Substitutions in a nanobody against a Nocardioidaceae DUF2384 domain-containing protein

Target: MPVNELAELLRPFWSEEKVCRELALAEHELRDLEAHDDILALPTSDPTPVNIYPVEQFERADGRVRVRPALQAVFRELRATDRWTVAIAALRTAAPELDDRTPLDAARDGVAPERLAAYARRLAAEWR

Starting binder: EVQLVESGGGLVQAGGSLRLSCVASGITIRRSLLAWYRQPPGNERDWVATIFDDLTLYADSVKGRFTVSRDNAKNTLYLQMNSLEPEDTATYYCWDEMRKIWGQGTLVTVSS

The two are predicted to dock like this:
């Protein structure tokens, strides 16, 4: 996995500290989001890996920062897939099923989480 | 049975070109994250190139000389290698990241 090259395509990122600050989370709450695939966390290639968080997954709603619900639906359906691969698929890869949009752009346009989940299930099935 | 089978390796003079093929069977590669790796004699396997849909990435050592591509109709991944150098001598492997499978490898020898 060419982690450094993928990171160049997926910039910008937040650190764990920044995520906790912006989302008003305690550390254990961030761990809970990760455990349920409700946030996309990407491990670095360092000898002691740390997580970095693509900023584009977040939105501002009602004066608060949160993970885009439609993208959470994608992350959950792709839970068995490498996190860097999920990031590329969700943030950079347009699909005919989404009217030639990325899942991120579809989410920005207000496409329902259920439609993105259905797309993600089809994608996961093609990989199996 | 899921398989990746490389071909197209051989002996070539420096400055020459080769095209490697990786034919997939038992899977559809259309949306897989696929890569080429190479293992020089006596060394570790090094990343060469990645393709995912229309996205391509290359190791610095091969940028501008190598091109990765895919033919979905033939279920085949390609590596076009131009301006070959003796340092490109290696066994070349294709890799499917989704399924964590390697091909058997194809040997490329670049002579001075």
């Amino acid at each position: 996995m060419p982690v450094n090259e993928l990171a160049e395509l997926l910039r910008p990122f937040w650190s764990e500290e920044k995520v906790c600050r912006e989302l008003a989370l305690a550390e254990h709450e961030l761990r809970d989001l990760e455990a349920h695939d409700d946030i996309l966390a990407l491990p670095t290639s360092d000898p002691t890996p740390v997580n970095i968080y693509p900023v584009e997954q977040f939105e501002r709603a009602d004066g608060r920062v949160r993970v885009r619900p439609a993208l959470q639906a994608v992350f959950r359906e792709l839970r068995a897939t490498d996190r860097w691969t999920v990031a590329i698929a969700a943030l950079r890869t347009a699909a005919p099923e989404l009217d030639d949009r990325t899942p991120l752009d579809a989410a920005r346009d207000g496409v329902a989480p259920e439609r993105l989940a259905a797309y993600a299930r089809r994608l996961a099935a093609e990989w199996r | 049975e899921v398989q990746l089978v490389e071909s197209g390796g051989g002996l070539v003079q420096a400055g020459g070109s080769l095209r490697l093929s990786c034919v997939a069977s038992g899977i559809t590669i259309r949306r897989s994250l696929l890569a080429w790796y190479r293992q020089p004699p006596g060394n570790e396997r090094d990343w060469v190139a990645t393709i995912f849909d229309d996205l391509t990435l290359y190791a610095d050592s091969v940028k501008g000389r190598f091109t990765v591509s895919r033919d979905n109709a033939k279920n085949t991944l390609y590596l076009q290698m131009n301006s070959l150098e003796p340092e490109d001598t290696a066994t070349y492997y294709c890799w499917d990241e989704m399924r964590k499978i390697w091909g058997q490898g194809t040997l490329v020898t670049v002579s001075s």

The site includes the target's N-terminal stretch (Met1 to Leu9), the region from Thr81 to Glu97, and the C-terminal helix carrying Leu123, Glu126 and Trp127. The nanobody meets it with all three CDRs and framework residues Tyr37 and Trp47. Numbering is sequential along each chain, with no antibody scheme applied. All structures and binding outcomes here come from a model, and none has been measured. Every substitution is in the binder and is made on the incumbent, the best design so far.

1. The first trial combines p.Ser32Gly in CDR1 with p.Phe52Ile in CDR2. Ser32 grazes target Trp127, while Phe52 packs against target Ile88, Ala89 and Trp127. This variant is predicted to be a weaker binder than the incumbent. The pose shifts, Gly32 has no steady partner, and Ile52 moves to target Leu9 and Arg92. Binder Arg30 gains a salt bridge to target Asp100, but binder Arg31 loses its hydrogen bond to the Trp127 backbone. Losing the aromatic ring may be responsible, though glycine could also loosen CDR1.

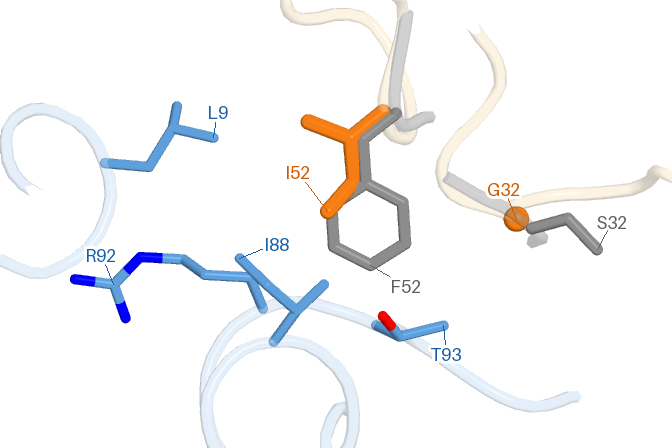
p.Phe52Ile and p.Ser32Gly near target Leu9, Ile88, Arg92 and Thr93, with the old binder laid onto the new pose (old side chains gray, new orange, target blue). Only one of the repeated predictions is pictured each time, with dashes for its possible hydrogen bonds; some don't hold up in repeat predictions, and the text doesn't count them.

2. p.Thr50Leu changes a CDR2 residue that only brushes target Pro2. It is predicted to be favorable for binding and is carried forward. Leu50 packs against Pro2, probably because a longer, nonpolar side chain reaches the proline ring better. The gain comes despite two lost contacts, binder Leu55 with target Ile88 and binder Leu57 with target Leu9.

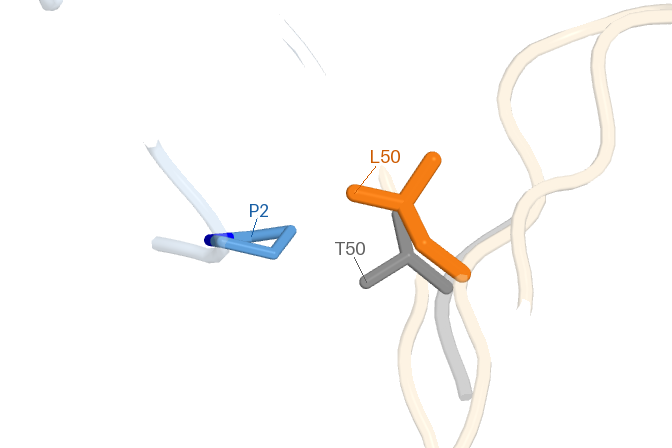
p.Thr50Leu beside target Pro2.

3. p.Leu33Tyr and p.Asp53Glu alter residues resting on target Thr85 and Thr93, respectively. Checked in silico, the pair looks like a downgrade. Tyr33 keeps Thr85 and adds target Met1, Glu53 stays on Thr93, and binder Phe52, Leu55 and Leu57 all pick up packing. The contacts do not explain the decline.

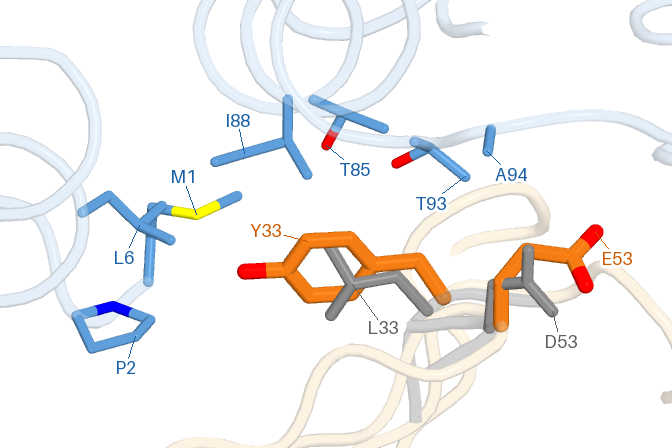
p.Leu33Tyr and p.Asp53Glu with target Met1, Thr85, Thr93 and nearby residues.

4. p.Leu33Pro comes with p.Leu55Ile. Leu33 sits against target Thr85, and Leu55 against target Leu9. This form is predicted to perform better than the incumbent and replaces it. Pro33 only skims Thr85 and target Trp127, and Ile55 packs on target Arg92. Binder Tyr37 loses its hydrogen bond to the target Met1 backbone, and binder Met98 leaves Thr85. Proline and a beta-branched isoleucine might steady the backbone, but neither can be credited separately.

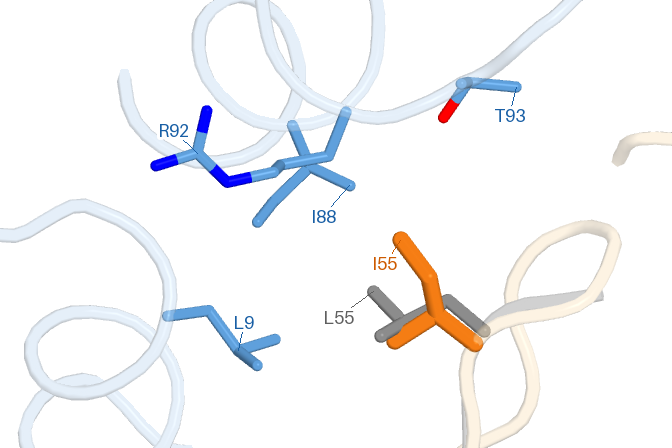
p.Leu55Ile among target Leu9, Ile88, Arg92 and Thr93.

5. This trial makes p.Leu50Met and p.Asp53Arg. In the incumbent, Leu50 is in light contact with target Pro2, and Asp53 packs on target Thr93. So edited, the binder is expected to bind far less strongly. Met50 packs on target Met1, while Arg53 keeps Thr93 and hydrogen-bonds to the target Ala94 backbone. Those contacts suggest no penalty; the cost might lie in accommodating two long, flexible side chains.

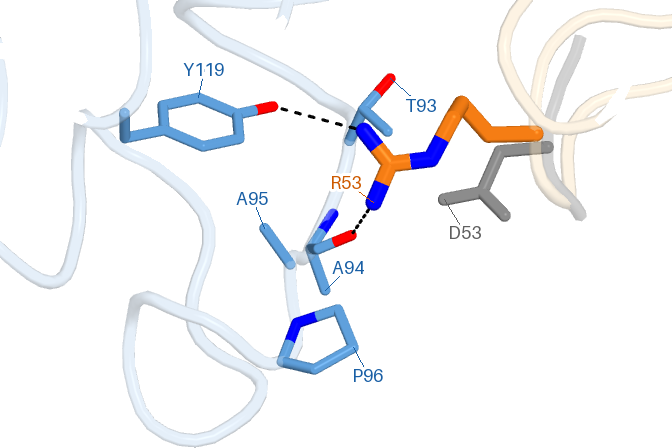
p.Asp53Arg with target Thr93, Ala94, Ala95, Pro96 and Tyr119.

6. p.Pro33Asp is paired with p.Met98Tyr in CDR3. Pro33 lies lightly against target Thr85 and Trp127, and Met98 packs on target Thr81 and Trp127. The computed verdict for binding is severe impairment. The nanobody adopts a different pose, with Asp33 just reaching target Pro12 and Tyr98 holding no steady contact. A charge or a bulky ring beside Trp127 could each disrupt the original fit.

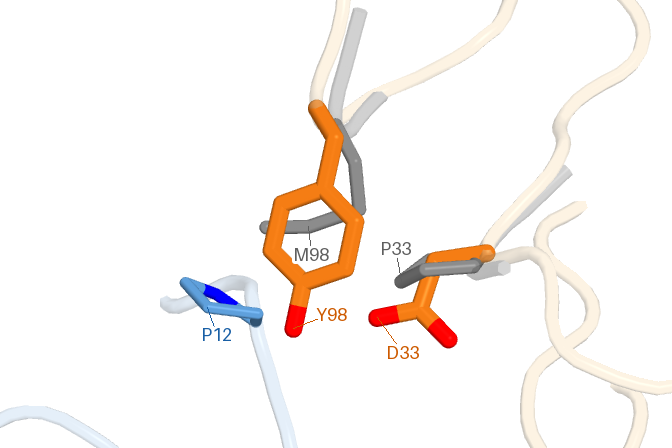
p.Met98Tyr and p.Pro33Asp with target Pro12, the old binder laid onto the new pose.

7. p.Phe52His replaces the ring that now contacts target Thr85, Ile88, Ala89 and Trp127. The variant is predicted to be a much weaker binder than the incumbent. The pose shifts, and His52 lies against target Leu9, Arg92 and Thr93, hydrogen-bonding to the Arg92 backbone. Binder residues 53, 55 and 57 each lose a contact. This single substitution suggests that a smaller, polar ring cannot stand in for phenylalanine on that largely hydrophobic patch.

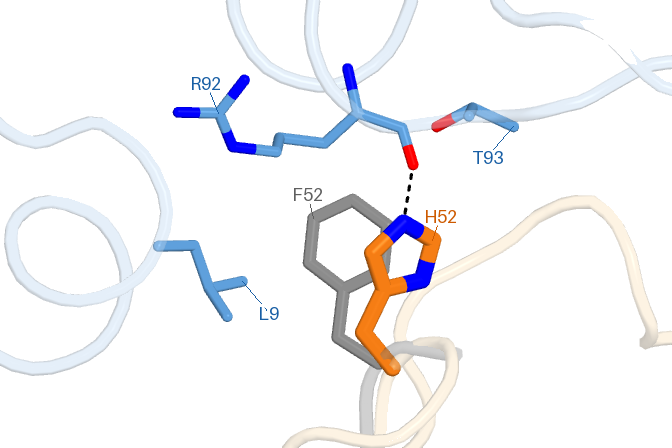
p.Phe52His with target Leu9, Arg92 and Thr93, the old binder laid onto the new pose.

8. p.Asp53Gln and p.Glu97His each replace an acid. Asp53 packs on target Thr93; the binder's Glu97, in CDR3, packs on target Met1 and in the starting design lies near the like charge of target Asp82. The pair is predicted to be favorable for binding and joins the incumbent. Gln53 keeps Thr93. His97 keeps Met1, packs on Asp82, and hydrogen-bonds to both Asp82 and target Thr85. Trading likely repulsion for hydrogen bonds is a plausible explanation, although Gln53 may contribute too.

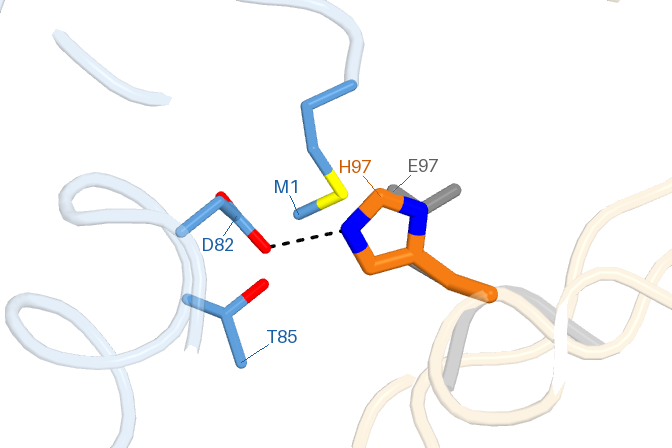
p.Glu97His with target Met1, Asp82 and Thr85.

9. p.Arg31Gln is tried with p.Tyr58Arg. Arg31 forms salt bridges with target Glu97 and Glu126, packs on Leu123 and hydrogen-bonds to the Trp127 backbone, whereas Tyr58, in CDR2, grazes target Glu5. In silico, this looks like a major downgrade. The pose shifts, leaving Gln31 faintly touching target Thr93 and Ala94 and Arg58 without a steady partner. Binder Arg30 also loses a salt bridge to Glu126. Removing the positive charge between two glutamates is the likelier cause.

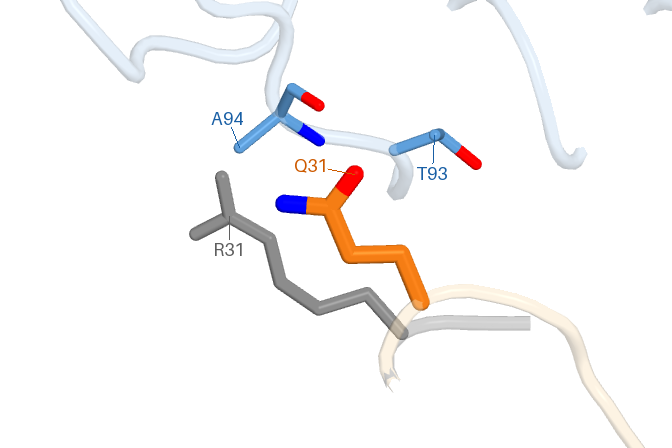
p.Arg31Gln with target Thr93 and Ala94, the old binder laid onto the new pose.

10. p.Arg31Lys accompanies p.Leu57Glu. Arg31 bridges the two target glutamates, and Leu57, in CDR2, packs on target Glu5 and Leu6. This form is predicted to perform far worse than the incumbent, and the model cannot place it reliably. Lysine keeps the charge but lacks arginine's reach and range of hydrogen bonds, while Glu57 would put an acid beside Glu5. Either could be responsible.

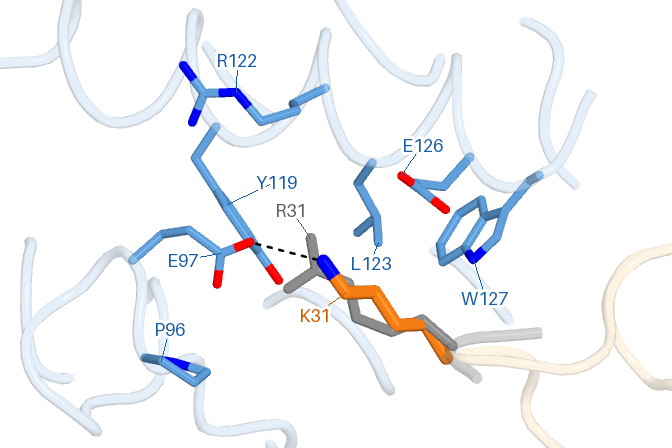
p.Arg31Lys with target Glu97, Leu123, Glu126, Trp127 and their neighbors.

11. p.Leu57Lys alone changes the leucine lying on target Glu5 and Leu6. With it, the binder is expected to bind much less strongly. No dependable pose emerges, even though lysine could in principle pair with Glu5. With charges of both signs now tried here, the position seems to need nonpolar packing against the N-terminal helix.

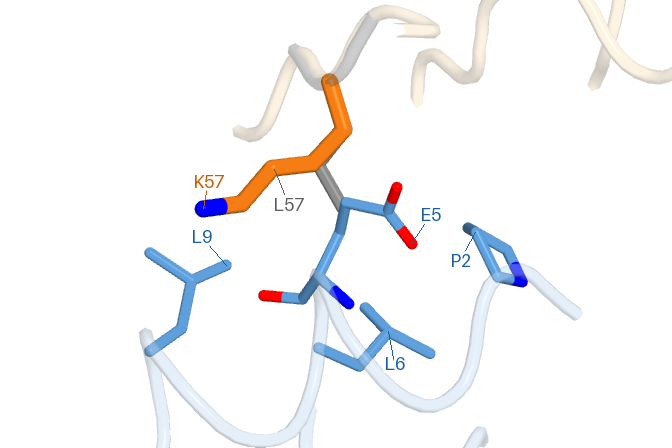
p.Leu57Lys with target Pro2, Glu5, Leu6 and Leu9, the variant laid onto the earlier design's pose.

12. p.Tyr58Asp is combined with p.Arg99Gly. Tyr58 brushes target Glu5; Arg99, in CDR3, packs on target Trp127 and hydrogen-bonds to the backbone of Glu126 and Trp127. The modelled verdict is a large impairment of binding. Neither new residue holds a steady contact. Losing the arginine's grip on the helix end probably matters most, though an acid near Glu5 may add to the cost.

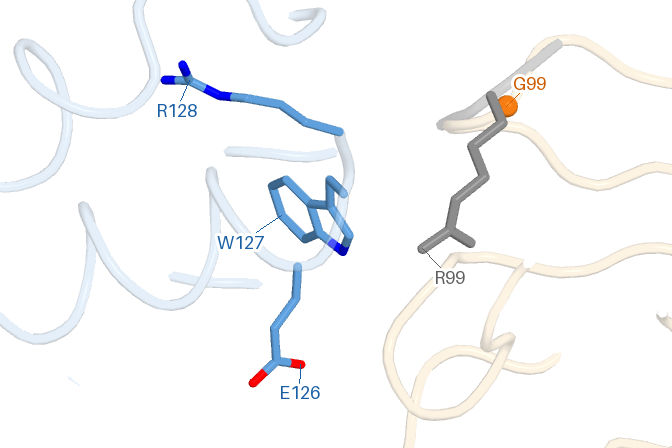
p.Arg99Gly beside target Glu126, Trp127 and Arg128.

13. p.Arg31Asn and p.Tyr58Ala shorten the side chain bridging target Glu97 and Glu126 and the one skimming target Glu5. The variant is predicted to be a far weaker binder than the incumbent, with no trustworthy pose. Short, neutral asparagine cannot make those salt bridges. All three replacements of Arg31 fit a need for arginine, but each comes with a second substitution.

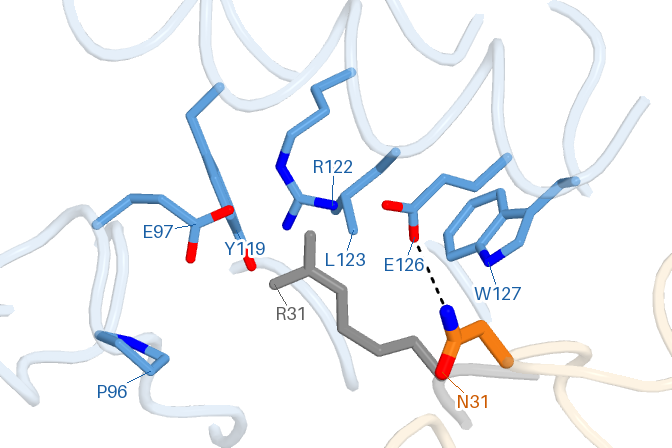
p.Arg31Asn with target Glu97, Leu123, Glu126, Trp127 and their neighbors.

14. p.Phe52Gln comes with p.Arg99Tyr. Phe52 contacts target Thr85, Ile88, Ala89, Thr93 and Trp127, and Arg99 holds Trp127 and the backbone at the helix end. The pair is predicted to be strongly unfavorable for binding. In a shifted pose, Gln52 packs on Ile88 and hydrogen-bonds to Thr93, while Tyr99 keeps the Trp127 packing without the backbone bonds. New hydrogen bonds elsewhere apparently cannot make up for weakening both sets of contacts around Trp127.

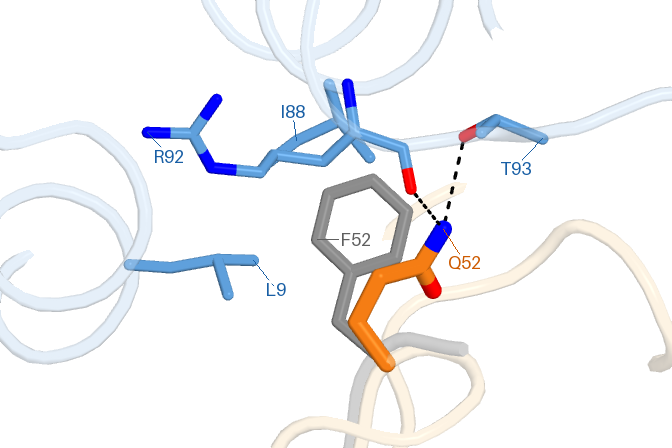
p.Phe52Gln with target Leu9, Ile88, Arg92 and Thr93, the old binder laid onto the new pose.

15. p.Tyr58His alone replaces the ring that grazes target Glu5. Checked in silico, it looks like a wash, and the incumbent stays. His58 has no steady target contact, so the tyrosine's touch seems dispensable. That points toward the changes at 31 and 99 in trials 9, 12 and 13, without showing that every residue is tolerated at 58.

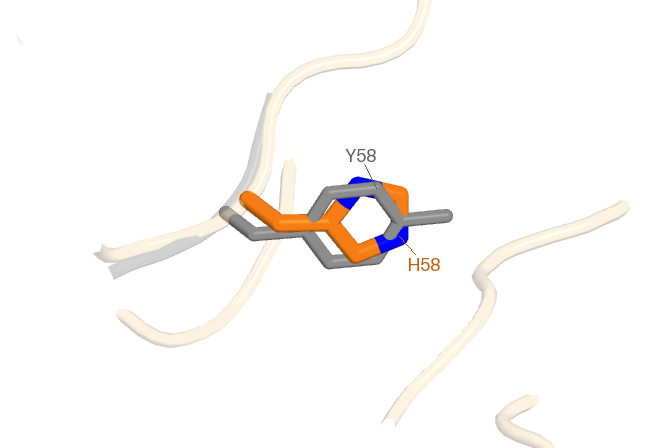
p.Tyr58His, with no target residue close enough to be drawn.

16. p.Phe52Tyr is paired with p.Tyr58Asn. Phe52 occupies the patch around target Ile88, Ala89 and Trp127, and Tyr58 lies at the margin by target Glu5. This form is predicted to perform much worse than the incumbent, and its placement is unresolved. Since 58 appears peripheral, the added hydroxyl at 52 is the main suspect, perhaps lacking room or a polar partner.

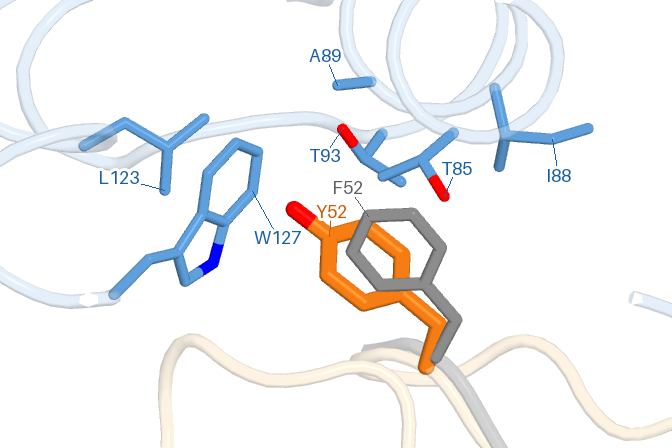
p.Phe52Tyr with target Thr85, Ile88, Ala89, Thr93, Leu123 and Trp127, the variant laid onto the earlier design's pose.

17. p.Phe52Trp and p.Leu57Trp enlarge the residue on the target's Ile88 and Trp127 patch and the one on its Glu5 and Leu6. So edited, the binder is expected to bind far less strongly. The model settles on no convincing complex. Hydrophobic character alone appears insufficient, and tryptophan may be too large at either position or both.

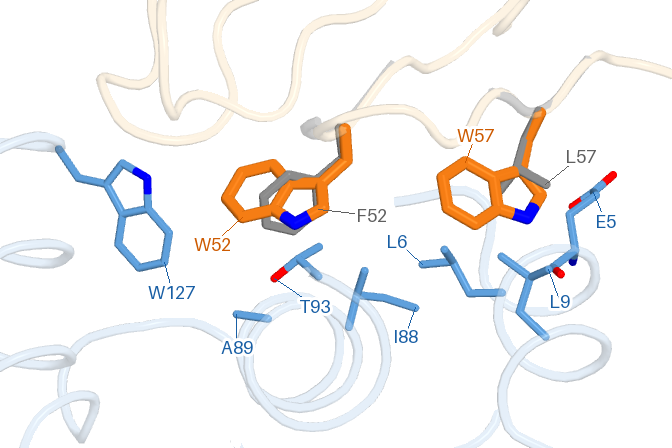
p.Phe52Trp and p.Leu57Trp with target Glu5, Leu6, Ile88, Trp127 and nearby residues, the variant laid onto the earlier design's pose.

The best design is the one from trial 8, carrying p.Leu33Pro, p.Thr50Leu, p.Asp53Gln, p.Leu55Ile and p.Glu97His. It is predicted to bind far better than the starting nanobody, and its interface is modelled with confidence.

Final binder: EVQLVESGGGLVQAGGSLRLSCVASGITIRRSPLAWYRQPPGNERDWVALIFQDITLYADSVKGRFTVSRDNAKNTLYLQMNSLEPEDTATYYCWDHMRKIWGQGTLVTVSS

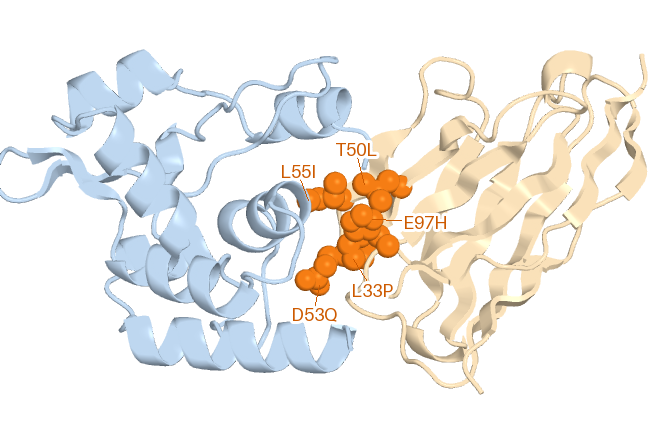
The whole final complex, with the target pale blue, the binder pale orange and side chains that differ from the start as orange spheres.

At the target's C-terminal end, the predictions favor arginines: binder Arg30 and Arg31 for the glutamates, and Arg99 for the backbone of Glu126 and Trp127. They favor phenylalanine at binder position 52, against target Ile88, Ala89 and Trp127, with binder Met98 also covering Trp127. Along the target's N-terminal stretch they favor medium-sized aliphatic residues, with binder Leu50 on Pro2, Ile55 on Leu9 and Leu57 on Glu5 and Leu6. Near target Asp82 and Thr85, a hydrogen-bonding histidine at binder position 97 appears preferable to an acid. Binder Pro33 and Gln53 are supported only as members of pairs, and position 58 seems to contribute little.

The predictions argue against charge at 57, polar or differently sized residues at 52, and giving up Arg31 or Arg99. Only Leu50's benefit, the costs of His52 and Lys57, and the neutrality of His58 rest on single substitutions, so the remaining preferences are less certain.